# Editing a minibinder against a Sphingomonas receiver domain

The target was a response regulator receiver domain-containing protein from Sphingomonas. Its site comprised a helix and neighbouring loops, forming a hydrophobic patch bordered by aspartates.

Target sequence: MADTAAFILLVEDDPDISAITTIALHLDPGFTVTSMRTATDALQHLRLCPRPDLILVDNNLPDMEGVSLVNAIAALLEEPPPIAFITAAHRAADRQRFEAAGAAGVIAKPFDPIGLAAEVRALLSRAGAVHADRSTR

Starting 80-residue minibinder: QKLTKKELKRVREEFEKTKSPAMRRLLAIAEEDEEEEEEDDSEEARRRRYKRYLLRRLFAAKLNDPEIARRMIEQASQLQ

Binder helix 3 lay across target I17, I20 and the K109–I114 loop. Helix 2 met target D16, and helix 4 reached target I23, H26 and L27. All structures and binding changes were computed, not measured at the bench. Each mutant was compared with the reference, the best design up to that point.

## 1. R25M, L54F

Predicted consequence of R25M with L54F: greatly weakened binding. Binder R25 had formed a salt bridge with target D16, while L54 sat against target I20, F111 and P113. The mutant could not be placed reliably. Lost charge pairing or crowding by the ring could have been responsible.

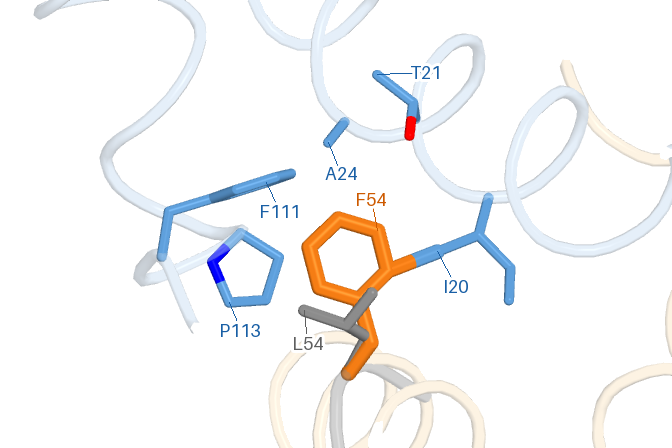
L54F beside target I20, F111 and P113, with the old side chain gray, the new one orange and target residues blue. Dashes in these pictures mark polar contacts in a single prediction; only those that persist from model to model count as bonds in the text.

## 2. L26I, L55Y, R57E, L79Y

Should the binder carry these edits, its affinity was predicted to fall steeply. No dependable pose emerged. Binder L26 and L55 had covered target I20, and R57 had paired with target D112. Glutamate may have repelled that aspartate, though the bulky tyrosines were also suspects.

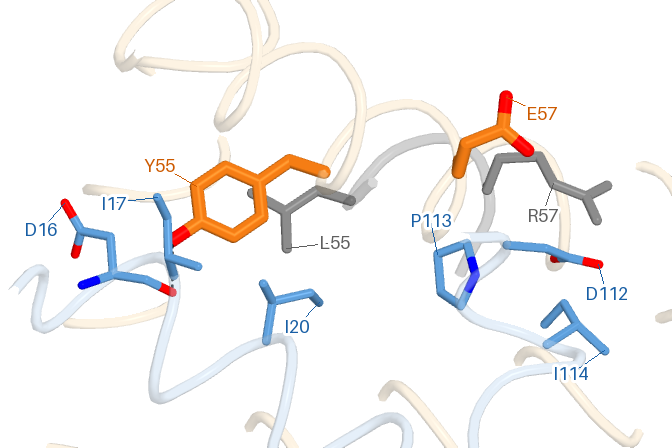
L55Y and R57E near target I20, D112 and P113.

## 3. L58Y, R71V

When L58Y and R71V went into the binder, modelled affinity fell sharply. Binder L58 had touched target P113; tyrosine also reached target A24, L27 and I114 and hydrogen-bonded to the I23 backbone. However, binder position 71 lost target P29, and binder M72 left target I23. The ring may have displaced helix 4.

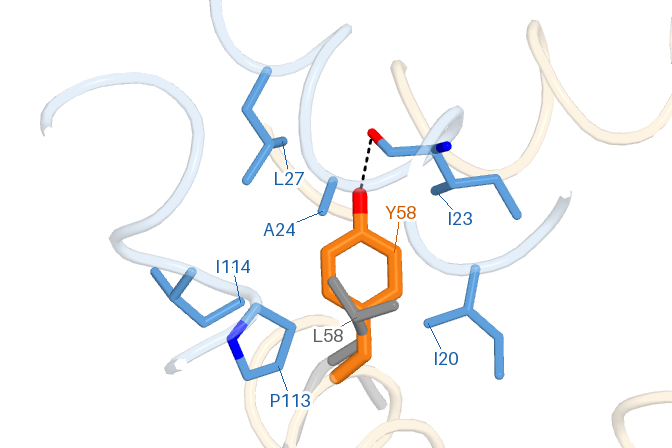
L58Y among target I23, A24, L27 and P113.

## 4. A45G, K62P

When it came to A45G and K62P, predicted binding got worse. Neither position held a steady target contact before or after. Both lay in binder helix 3, which flexible glycine or helix-breaking proline could have destabilized.

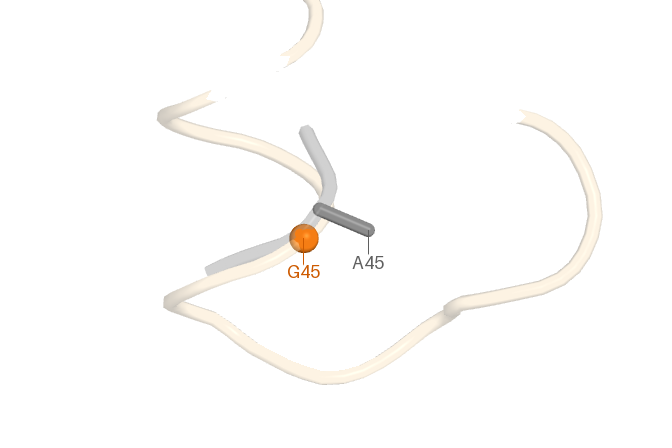
A45G, with no target residue close enough to draw.

## 5. Y50R, I68F

For Y50R with I68F, the predicted outcome was a large loss of affinity. Binder Y50 had rested on target I17, K109 and P110, whereas arginine found no lasting partner. Binder position 68 switched from target I114 to L27, and binder L54 lost target F111. Together, the edits may have loosened the hold on that target loop.

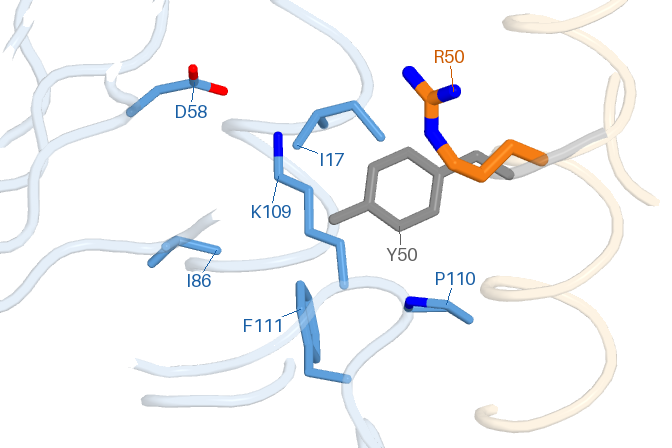
Y50R near target I17, K109 and P110.

## 6. N64E, Q75S

Computed binding after N64E and Q75S improved, and this mutant became the reference. Binder S75 kept glutamine's hydrogen bond to target H26 and added contact with target I23, while binder L79 gained target A19. The shorter side chain perhaps let helix 4 settle closer. Binder position 64 stayed off the interface, but its contribution could not be separated.

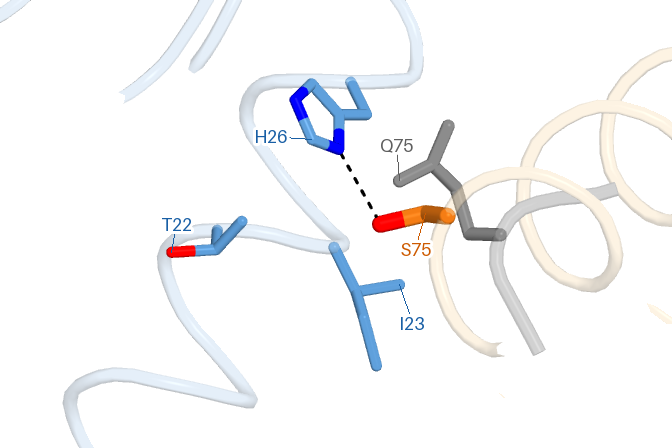
Q75S beside target T22, I23 and H26.

## 7. L26F, Y50S, K51F, R57F

Predicted consequence of these edits: much weaker binding. The mutant had no trustworthy pose. Binder K51 had formed salt bridges with target D14 and D16, and binder R57 with target D112. Phenylalanine could replace neither charge, a plausible cause alongside the loss of the binder's Y50 ring.

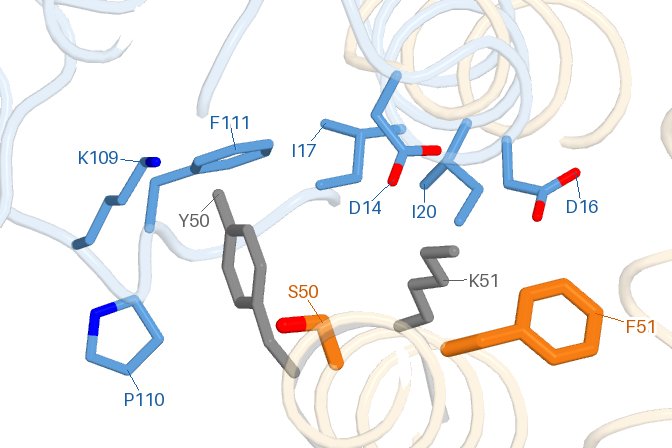
K51F and Y50S, laid onto the earlier design's pose, near target D14, D16, I17 and P110.

## 8. R47G, Y50R, L58M, R71L

Should the binder carry this set, its affinity was expected to hold about steady, so the reference stood. Binder position 47 lost target D14 and I17, position 50 again disengaged, and position 71 lost target P29. Binder M58 gained target I23 and binder M72 gained target L27, possibly compensating. Y50R was thus tolerable in this combination, casting suspicion on I68F in mutant 5.

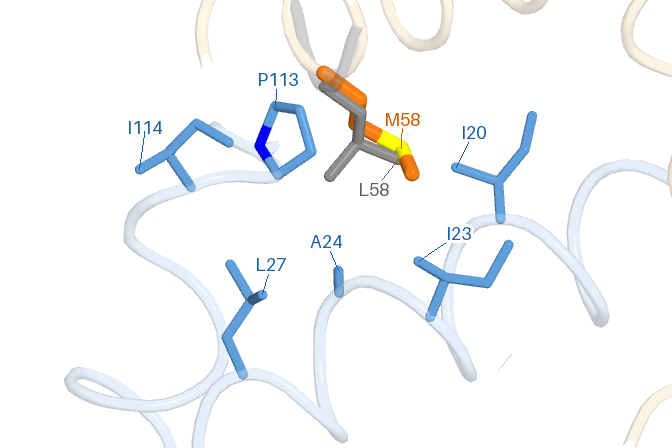
L58M near target I23, L27 and P113.

## 9. L58D, A61D, S75I, L79Y

With these edits in the binder, predicted affinity dropped steeply. No reliable complex was obtained. Binder L58 and A61 had faced target P113 and I114, nonpolar surroundings where aspartates would probably be costly to bury. S75I also removed the hydroxyl available to target H26.

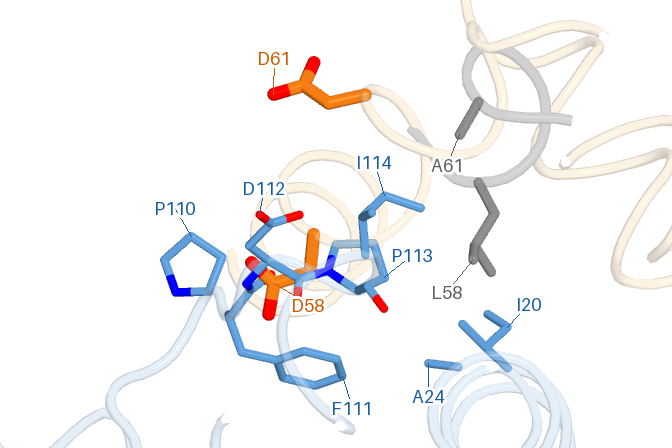
L58D and A61D, overlaid on the earlier design's pose, beside target D112, P113 and I114.

## 10. M23L, L58I, A61Y, Q78H

As for this combination, modelled binding got far worse. Binder I58 retained target P113 and added I23, binder Y61 stayed on target I114, and binder positions 23 and 78 lost only glancing contacts. These modest changes did not explain so large a drop.

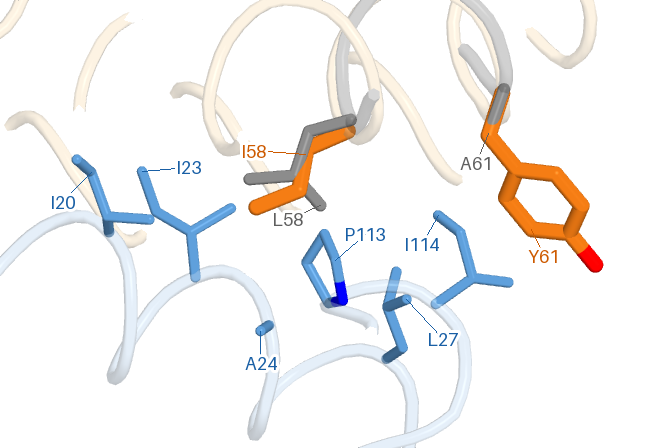
L58I and A61Y near target I23, P113 and I114.

## 11. L26F, L58M

For L26F with L58M, the predicted outcome was a large loss of affinity. Binder L26 had touched target D16 and I20; phenylalanine kept I20 but shifted toward target A19 and I23. Binder I29 lost target D16, and binder K51 lost target I20. Binder M58 made the same contacts as in mutant 8, leaving the ring the likelier cause.

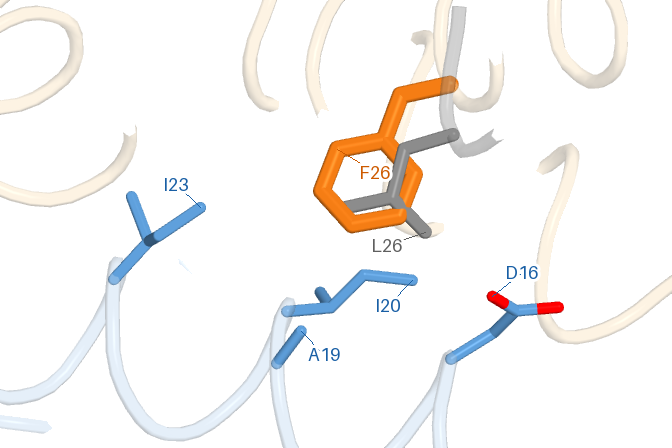
L26F among target D16, A19, I20 and I23.

## 12. E43V, L79M

Predicted binding after E43V and L79M remained comparable, and neither edit was kept. Binder M79 added target T22 to leucine's contacts with target A19 and I23, while binder position 43 had no steady partner. The extra packing brought no evident benefit.

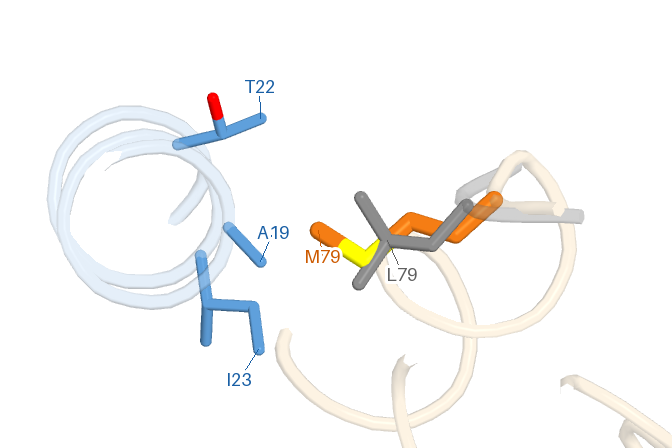
L79M beside target A19, T22 and I23.

## 13. K2R, K19G, E39G, K62F

Predicted consequence of these edits: strengthened binding. This mutant became the reference. Binder positions 2, 19 and 39 lay in loops and 62 in helix 3, none steadily touching the target before or after. Contacts therefore did not explain the gain, though an effect on the binder's own fold was possible.

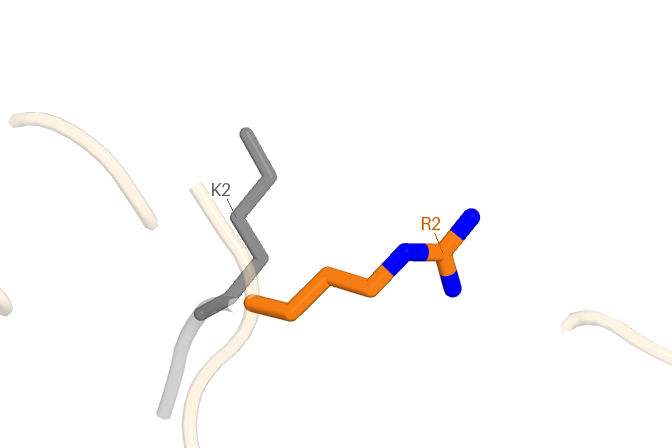
K2R, with no target residue near enough to show.

## 14. G39E, S77K

Should the binder carry G39E and S77K, its affinity was predicted to stay about level, so the reference was retained. Neither position engaged the target in either form. Restoring glutamate suggested that binder G39 was dispensable, unless S77K masked a loss.

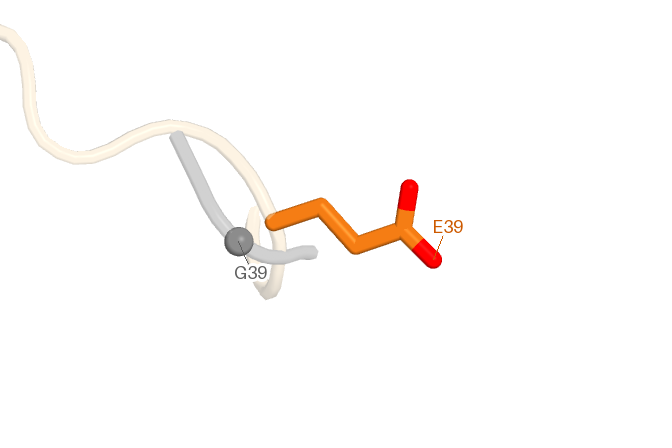
G39E, with no target residue within drawing range.

## 15. Y50K, L58Y, A61P, S75K

When these edits entered the binder, computed affinity fell heavily, and its placement became uncertain. Proline may have distorted helix 3 where binder A61 had met target I114. The other edits replaced side chains facing target P110, P113 and H26, so no single cause could be assigned.

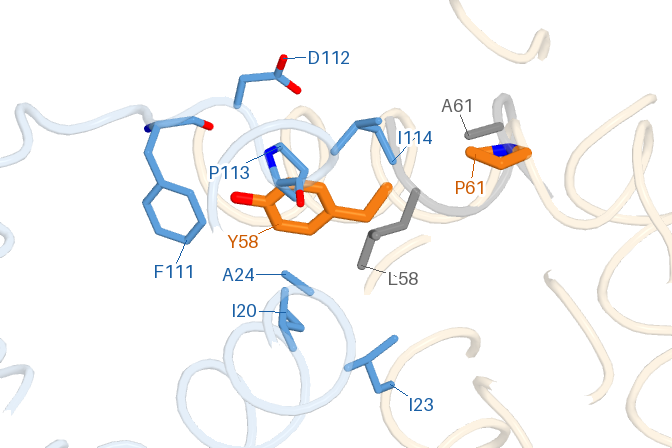
L58Y and A61P, superimposed on the earlier design's pose, near target I23, P113 and I114.

## 16. M72I, S75E

When it came to M72I and S75E, predicted binding got worse. Binder M72 had lain against target I23, whereas isoleucine only grazed target I23 and L27. Binder E75 kept the hydrogen bond to target H26, but binder L54 lost target P113 and binder L79 lost target A19. The edits may have reseated the helices less favorably.

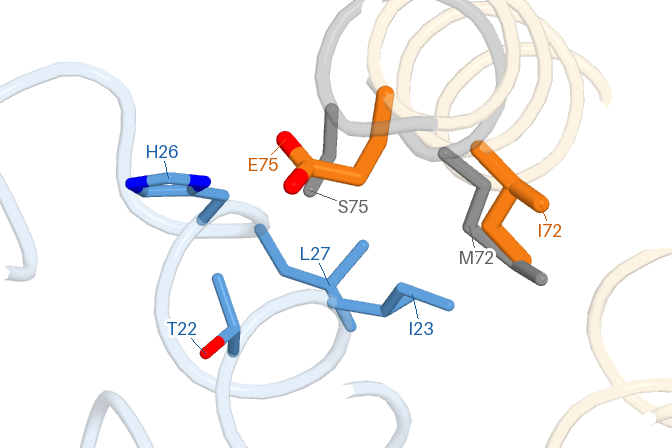
S75E and M72I near target I23, H26 and L27.

## Final design and site preferences

Mutant 13 was the best overall, with predicted binding far better than the start and a confidently modelled interface. It carried K2R, K19G, E39G, K62F, N64E and Q75S.

Final sequence: QRLTKKELKRVREEFEKTGSPAMRRLLAIAEEDEEEEEGDDSEEARRRRYKRYLLRRLFAAFLEDPEIARRMIESASQLQ

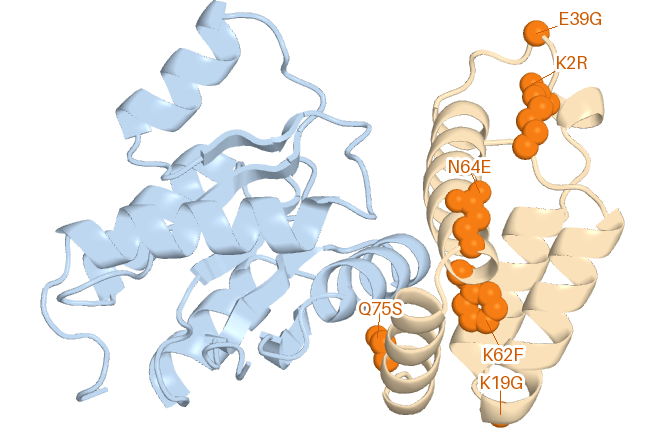
The final complex, with the target pale blue, the binder pale orange and side chains differing from the start as orange spheres.

Because edits always came in groups, preferences at single positions remained inferences. The predictions favored an aliphatic centre: binder L26, L54 and L55 over target I20, binder L58 on target P113, small A61 against target I114, and binder M72 on target I23. Methionine appeared tolerable at binder positions 58 and 79.

Around that centre, they favored positive charges facing the aspartates: binder R25 and K51 at target D16, K51 also at target D14, and binder R57 at target D112. Binder R47, Y50 and R71 added contacts but were replaceable in one combination. At binder position 75, a small hydrogen-bonding side chain seemed to suit target H26.

The predictions disfavored combinations that put new aromatic rings in the centre, placed acids against target D112–I114, removed the charges at binder positions 25, 51 or 57, or introduced proline into helix 3.